Mutating a minibinder against a winged helix-turn-helix protein

The target is a winged helix-turn-helix domain-containing protein from Enterobacteriaceae.

Target sequence: MYSNQGSKNNLNGSEASSWPPGSTSNKDNRDMVLFGYNLYNTALVNIKESTITSITVQNVGKTIILKTTMMRLFIFFLNRGTDRLISVDEILKEVWDNYHLSSSSQRLWQVLQSLKTKLGTLGIPDDFIVRTEAGGYRVKIEFVIPLYYQRKKVSS

Starting binder: QNEDEDDDFDDDEEFNEEQDRIFNELFAEFLAVLERAKKRKGGKPLSRKEIKREFKRFYEEHKDEFSKHFPFNIDFKDLFEFFYELVKKQ

The predicted pose of the binder on its target:
């Protein structure tokens, strides 16, 4: 039973508190569908409806609707909200150019300022998305919880 | 296939070509301010702190123009970082 050359340093590695990463991607056996985000326990993003709804007591149910490009920008930040710097060129390509829209740094700045203003009406802090001195942007991902549902595959 | 090529965003009142033009005019005016400051310094490059000082003055002098043409909250620090990045690309 130990003839497996794949001698790992821990045939039961780290107490099995985690599962094998990577080999069970969402396309393997269970389709997890991203439908939104919980932001700071303050608001819920619904991707399909392009809405952000407050869940605070003061603003419960208050909902804003984002236009298509603005929501695409927001989702891009939420999906890329690791600790890395996100360059302006990457944003312009992924949010504008790939959708055949004219892009500019000025337009990105305008859309982002409007987005931050709208998020502020729901209580999202101004420093959720910040422009850095090195150029580009960072997102405080620790306050973002992606929300999934599991889609049952049809089988015959 | 026409929906694949359709541009859905041209009627957005928040984002139009007039605002882009006005932004570019403001930035060009700021570049002229920096050029004059550079000449007063004997042609030497301006430091980040010097550029920030010039931008603060420029922003206060044009604050009404920014507010009139951009109907959203403008964070001075965010705007400065954006202008500074554009200056560095010159």
């Amino acid at each position: 039973m130990y003839s497996n050359q794949g001698s790992k340093n821990n045939l039961n590695g780290s107490e099995a508190s985690s599962w094998p990463p990577g080999s069970t991607s969402n396309k393997d056996n269970r389709d997890m569908v991203l439908f939104g985000y919980n932001l700071y326990n303050t608001a819920l993003v619904n991707i399909k409806e392009s809405t952000i709804t407050s869940i605070t007591v003061q603003n419960v149910g208050k909902t804003i609707i984002l236009k298509t490009t603005m929501m695409r920008l927001f989702i891009f930040f939420l999906n890329r909200g690791t600790d890395r710097l996100i360059s302006v060129d990457e944003i312009l390509k992924e949010v504008w150019d790939n959708y055949h829209l004219s892009s500019s740094s000025q337009r990105l700045w305008q859309v982002l300022q409007s987005l931050k203003t709208k998020l502020g009406t729901l209580g999202i802090p101004d420093d959720f998305i910040v422009r850095t001195e090195a150029g580009g942007y960072r997102v405080k991902i620790e306050f973002v919880i992606p929300l999934y549902y599991q889609r049952k595959k049809v089988s015959s | 296939q026409n929906e694949d090529e359709d541009d859905d965003f041209d009627d957005d009142e928040e984002f139009n070509e007039e605002q882009d033009r006005i932004f570019n005019e403001l930035f060009a005016e700021f570049l002229a301010v920096l050029e004059r400051a550079k000449k007063r310094k004997g042609g030497k490059p301006l430091s980040r702190k010097e550029i920030k000082r010039e931008f603060k003055r420029f922003y206060e002098e044009h604050k009404d123009e920014f507010s009139k043409h951009f109907p959203f909250n403008i964070d001075f620090k965010d705007l400065f970082e954006f202008f500074y990045e554009l200056v560095k690309k010159q």

All structures and binding effects here come from computed models of the complex, not from measurements.

1. The starting binder is the first reference, and this design mutates its Phe9 to Leu, Asp20 to Asn, Arg48 to His and Phe82 to Ile. Predicted affinity falls. In the reference, Asp20 and Arg48 form salt bridges with target Arg107 and Glu133 respectively, Phe82 rests against target Ser105, Gln106, Trp109 and Arg131, and Phe9 has no stable partner. The variant cannot be placed reliably. Removing two paired charges and a broad ring could each hurt, but their effects cannot be separated.

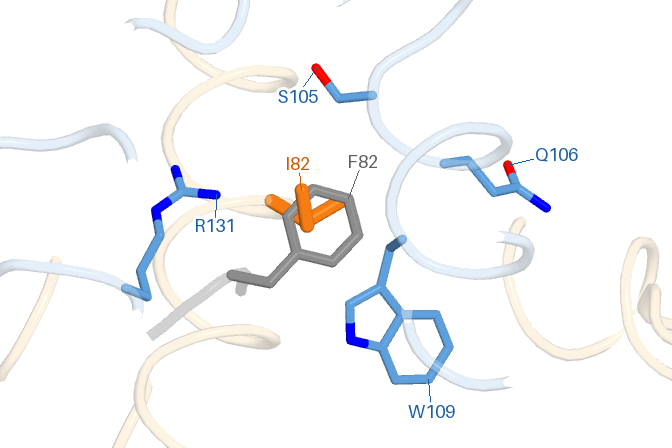
Binder Phe82 to Ile beside target Ser105, Gln106, Trp109 and Arg131, with the old side chain gray, the new one orange and target residues blue. Dashes in these pictures mark polar contacts in a single prediction; only those that persist from model to model count as bonds in the text.

2. Phe9 to Leu, Asp12 to Lys, Phe15 to Met and Phe72 to Asp go into the binder together. The modelled interface deteriorates. Positions 9 and 12 start without lasting contacts, whereas Phe15 covers target Arg107, Gln110, Val111 and Ser114, and Phe72 covers target Trp109, Gln110, Gln113 and Ser114. No dependable new pose emerges. A plausible cause is Asp72, since a small carboxylate prefers water and cannot fill a ring's place.

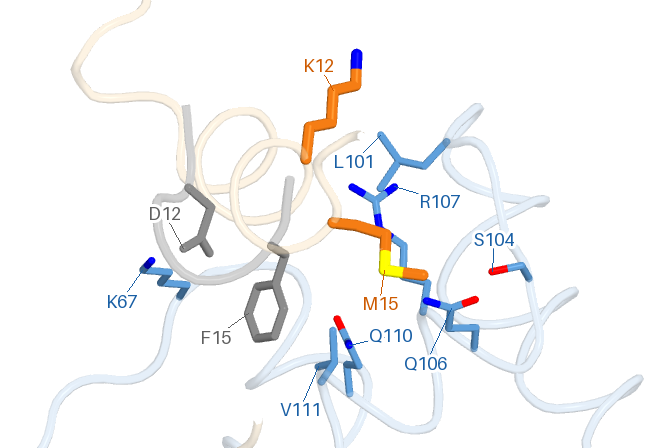
Binder Phe15 to Met and Asp12 to Lys, with target residues including Lys67, Arg107, Gln110 and Val111.

3. With binder Phe23 to Met and Phe82 to Ile, the predicted effect is strongly negative. The original rings come from helices 2 and 4, and both lie against target Gln106 and Trp109. The replacements stay hydrophobic, yet the binding geometry becomes uncertain. This suggests that the patch needs the right shape as well as nonpolar surface.

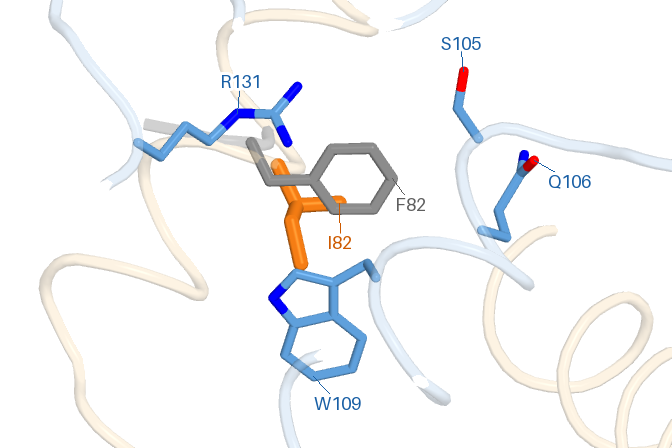
Binder Phe82 to Ile, overlaid on the reference pose, with target Ser105, Gln106, Trp109 and Arg131.

4. The binder mutations are Glu14 to Asp and Asp78 to Ser, and predicted affinity falls. Glu14 only grazes target Ser114, while Asp78 on helix 4 hydrogen-bonds to target Gln113 and pairs with target Lys116. Serine is shorter and uncharged, so losing that salt bridge is the likelier explanation, though the variant's model is too uncertain to confirm it.

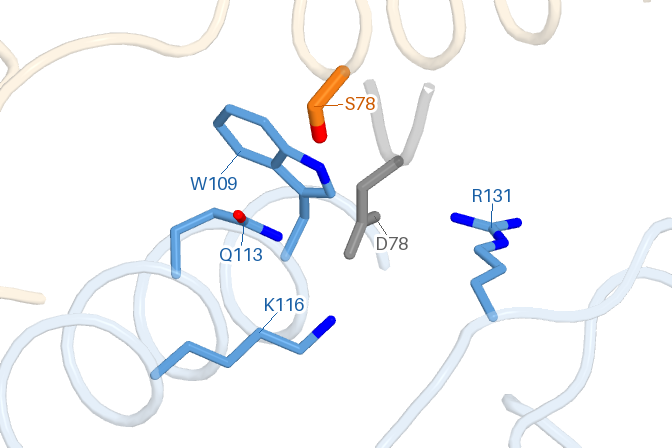
Binder Asp78 to Ser with target Trp109, Gln113, Lys116 and Arg131.

5. Changing binder Phe23 to His and Phe82 to Met makes the modelled interface deteriorate sharply. Both phenylalanines beside target Gln106 and Trp109 are again replaced, and no trustworthy arrangement results. Histidine keeps a ring but is more polar, and methionine trades a flat face for a flexible chain. Together they probably cover the tryptophan poorly.

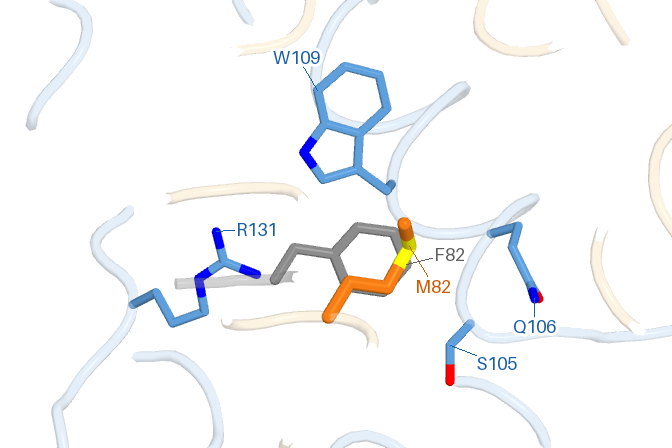
Binder Phe82 to Met with target Ser105, Gln106, Trp109 and Arg131.

6. This design combines Asp8 to Asn, in a binder loop, with Gln19 to Leu on helix 2. Predicted affinity rises. Where Asp8 has no regular partner, Asn8 hydrogen-bonds to target Lys67. Gln19 brushes target Gln110, and Leu19 extends that light contact to target Gln106 and Arg107. The binder also shifts, bringing its Asp7 to target Ser114 and Lys118 and its Phe9 onto target Met70, while its Phe15 loses some packing and its Asn24 a hydrogen bond. The benefit may come from this repositioning, and neither mutation can be credited alone. Both carry forward in the new reference.

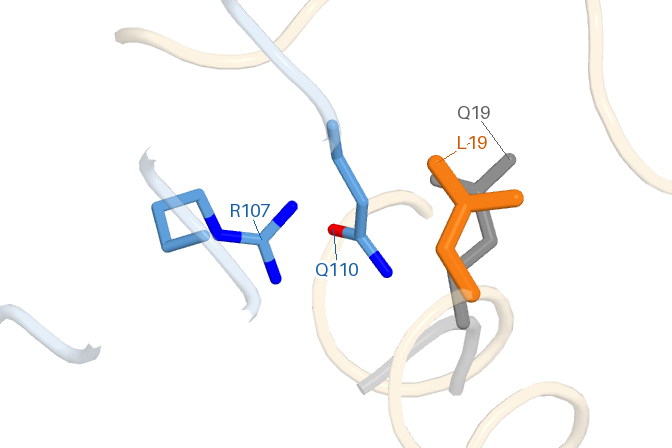
Binder Gln19 to Leu with target Arg107 and Gln110.

7. For binder Asp20 to Gln with Phe82 to Val, the predicted effect is negative. Asp20 hydrogen-bonds to target Gln106 and pairs with target Arg107, but neutral Gln20 merely skims target Gln106 and Gln110. Of the four partners of Phe82, the smaller valine keeps only target Trp109. The pose moves, and binder Asp7 and Asn8 lose their recently gained bonds. Both the missing charge and the reduced packing probably contribute.

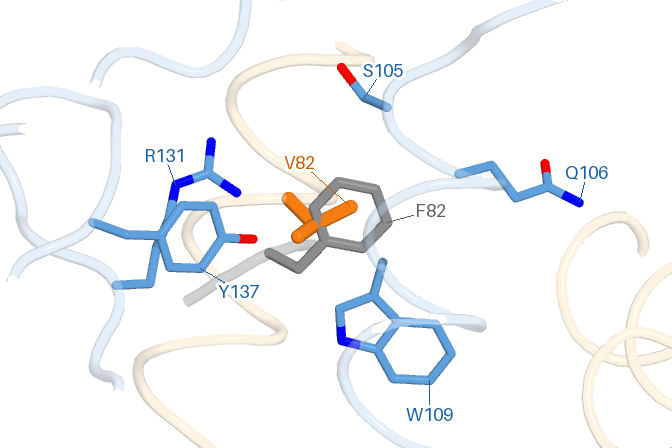
Binder Phe82 to Val with target Ser105, Gln106, Trp109, Arg131 and Tyr137.

8. Binder Asp7 to Glu and Phe23 to Met leave predicted affinity about the same. Glu7 gives up the contacts of Asp7 with target Lys67, Ser114 and Lys118, while Met23 still sits against target Gln106 and Trp109. In the shifted pose, binder Asn8 and Phe9 lose contacts, but binder Glu14 reaches target Met70 and Ser114, perhaps compensating. Position 23 apparently can do without a ring when Phe82 is present. Design 6 remains the reference.

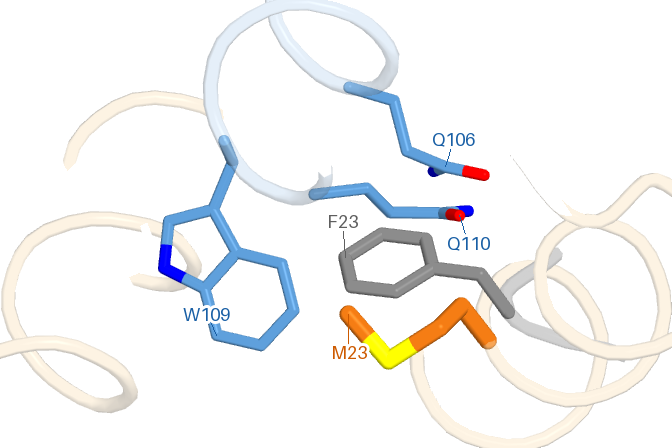
Binder Phe23 to Met with target Gln106, Trp109 and Gln110.

9. Next are binder Asp20 to Ser and Asp78 to Leu. Predicted affinity falls steeply. In the reference these aspartates tie two different helices to target Arg107 and Lys116, with hydrogen bonds to target Gln106 and Gln113. The variant has no well-defined placement. Neither replacement can form a salt bridge, and leucine's side chain cannot hydrogen-bond, so two polar anchors are probably lost at once.

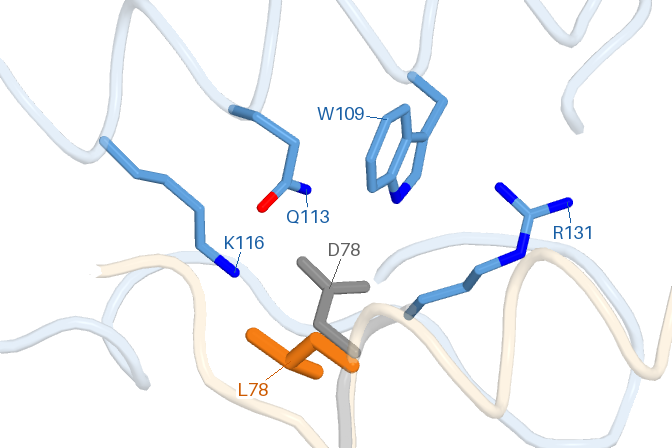
Binder Asp78 to Leu, overlaid on the reference pose, with target Trp109, Gln113, Lys116 and Arg131.

10. Two binder loop positions change, Asn8 to Trp and Phe72 to Leu, and the modelled interface deteriorates badly. Asn8 supplies the hydrogen bond to target Lys67, and Phe72 spreads across target Trp109, Gln110, Gln113 and Ser114. The new contacts cannot be read with confidence. Leucine may be too small for that surface, the bulky tryptophan may disturb its loop, or both.

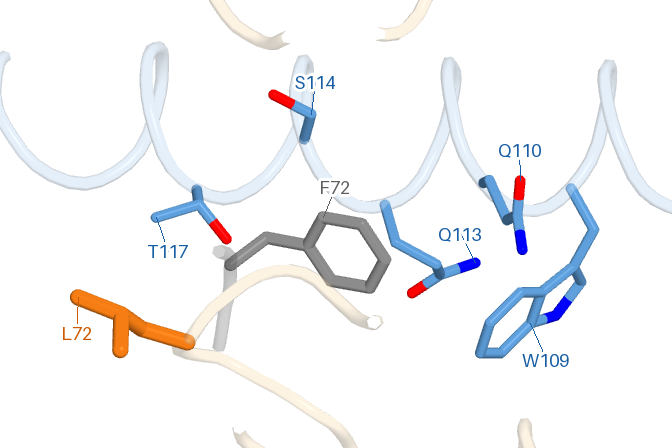
Binder Phe72 to Leu with target Trp109, Gln110, Gln113, Ser114 and Thr117.

11. Pairing binder Asp7 to Asn with Ile74 to Asp has a strongly negative predicted effect. The first removes the charge facing target Lys118, and the second puts a charge where isoleucine leans on target Trp109. The model settles on no clear pose. Since design 8 loses the Asp7 contacts at little apparent cost, suspicion falls mainly on Asp74, although it is not tested alone.

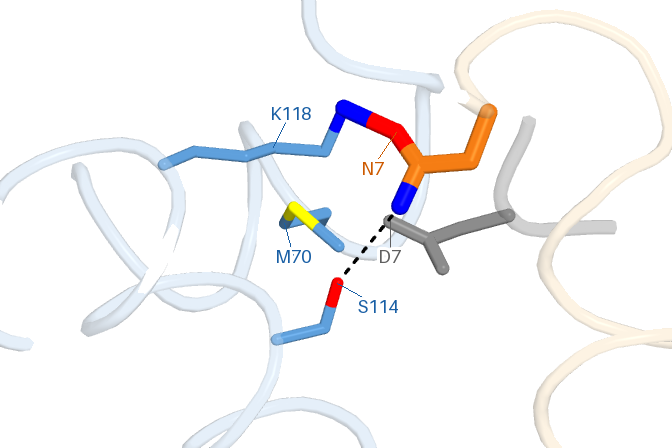
Binder Asp7 to Asn with target Met70, Ser114 and Lys118.

12. Here the binder takes Phe72 to Lys and Phe82 to Asn. Predicted affinity falls. Each ring originally touches four target residues, but Lys72 holds none consistently and Asn82 keeps only target Trp109. The binder moves, pairing its Glu13 with target Lys67 while losing bonds from its Asp7 and Asn8. The new contacts seem unable to make up for the aromatic packing.

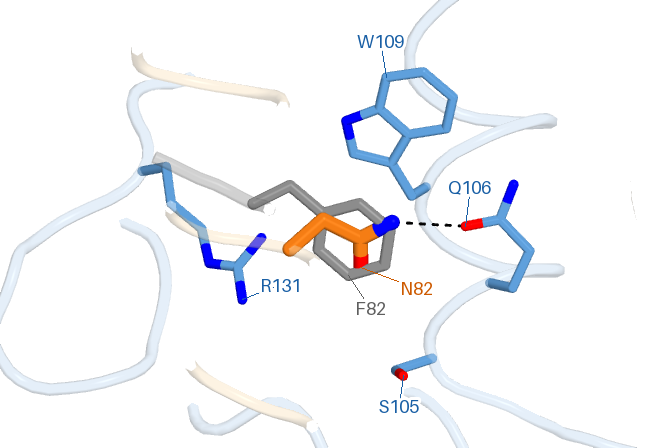
Binder Phe82 to Asn with target Ser105, Gln106, Trp109 and Arg131.

13. The binder receives Asp11 to Glu, Phe23 to Leu, Arg48 to His and Asn73 to Lys. The modelled interface improves. Glu11 preserves a salt bridge with target Lys67, and Leu23 keeps target Gln106 and Trp109 while adding Gln110. Lys73 retains the backbone hydrogen bond to target Thr117 and gains a salt bridge with target Asp126. Against that, His48 lets go of target Glu133, and binder Asn8 and Asp20 each lose a hydrogen bond. The added packing and charge pair may outweigh these losses, though no mutation is isolated. All four pass into the new reference.

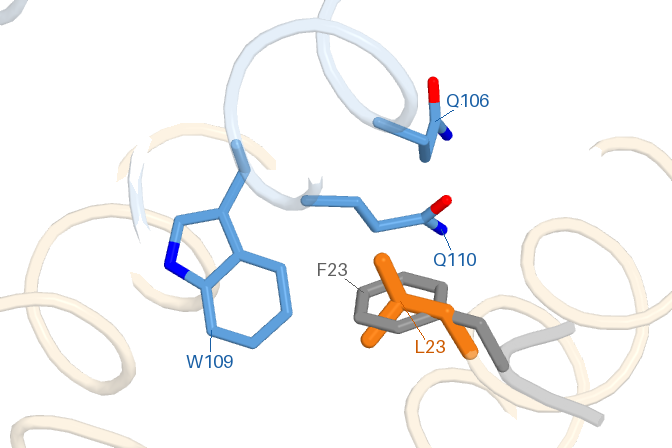
Binder Phe23 to Leu with target Gln106, Trp109 and Gln110.

14. With Leu26 to Phe on binder helix 2 and Glu85 to Asp on helix 4, the predicted effect is positive. Position 26 has no persistent target contact before or after, and Asp85 keeps the salt bridge to target Arg131. Elsewhere, binder Asn8 settles against target Lys67. These contacts do little to explain the gain, though a shorter acid might lose less freedom on pairing. This design becomes the reference.

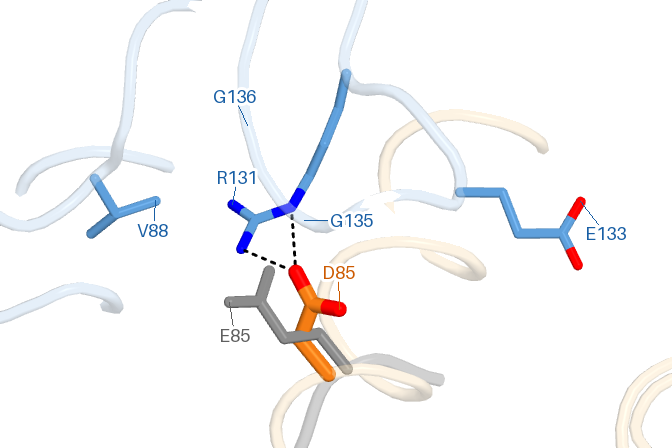
Binder Glu85 to Asp with target residues including Arg131, Glu133 and Gly135.

15. Binder Asp10 to Glu comes with Asn16 to Met, and predicted affinity falls. Asp10 hydrogen-bonds to the backbone of target Thr68 and Thr69 and to the Thr69 side chain, whereas Glu10 lies against target Met70 instead. Met16 touches target Arg107 and Gln110 but lacks the backbone hydrogen bond that Asn16 makes to Arg107. Binder Asp7 and Phe9 also lose contacts, while binder Glu13 and Lys88 gain some. The longer acid may fail to fit a closely spaced set of hydrogen bonds, but Met16 could share the blame. Neither is kept.

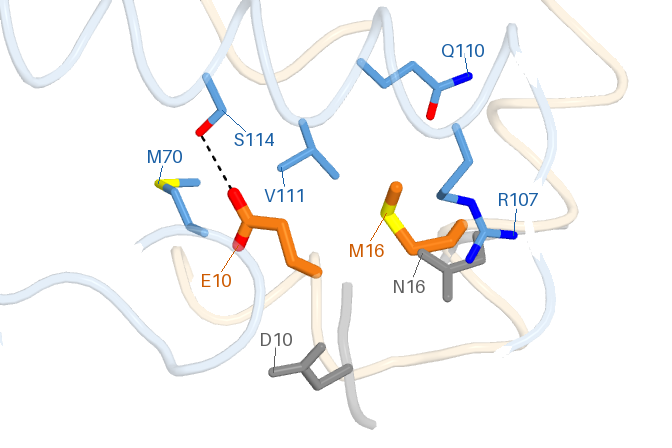
Binder Asp10 to Glu and Asn16 to Met, with the old binder overlaid on the new pose, beside target Met70, Arg107, Gln110, Val111 and Ser114.

The best overall is design 14, whose modelled interface is confident and far better than that of the start. It carries Asp8 to Asn, Asp11 to Glu, Gln19 to Leu, Phe23 to Leu, Leu26 to Phe, Arg48 to His, Asn73 to Lys and Glu85 to Asp.

Final binder: QNEDEDDNFDEDEEFNEELDRILNEFFAEFLAVLERAKKRKGGKPLSHKEIKREFKRFYEEHKDEFSKHFPFKIDFKDLFEFFYDLVKKQ

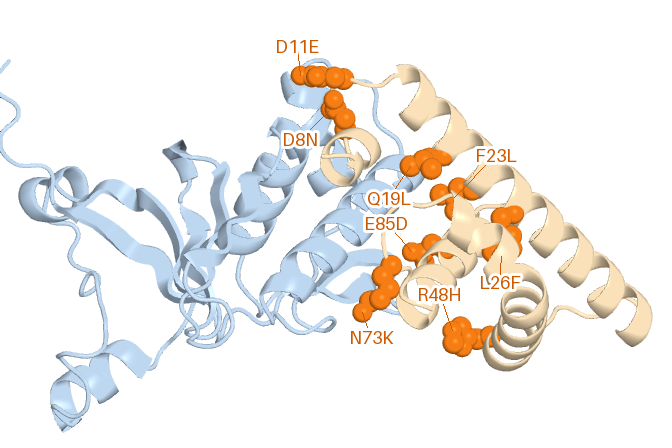
The final complex, with the target pale blue, the binder pale orange and side chains that differ from the start as orange spheres.

The predictions favor a hydrophobic cluster around target Trp109, built from binder positions 23, 72, 74, 79 and 82. Phenylalanine is preferred at 72 and 82, since every design replacing either fares worse, although always with other mutations present. Position 23 accommodates leucine or methionine when Phe82 stays, and Ile74 and Leu79 complete the cluster.

Around it, the models favor acids facing the target's basic residues: binder Asp20 for target Arg107, binder Asp78 for target Lys116, and binder Asp85 for target Arg131. They also favor keeping the short binder Asp10 beside target Thr68 and Thr69, with binder Phe9 on target Met70. The salt bridge from binder Arg48 appears dispensable. The changes to avoid are shrinking the rings at binder positions 72 and 82, putting a charge at 72 or 74, and neutralizing 20 or 78.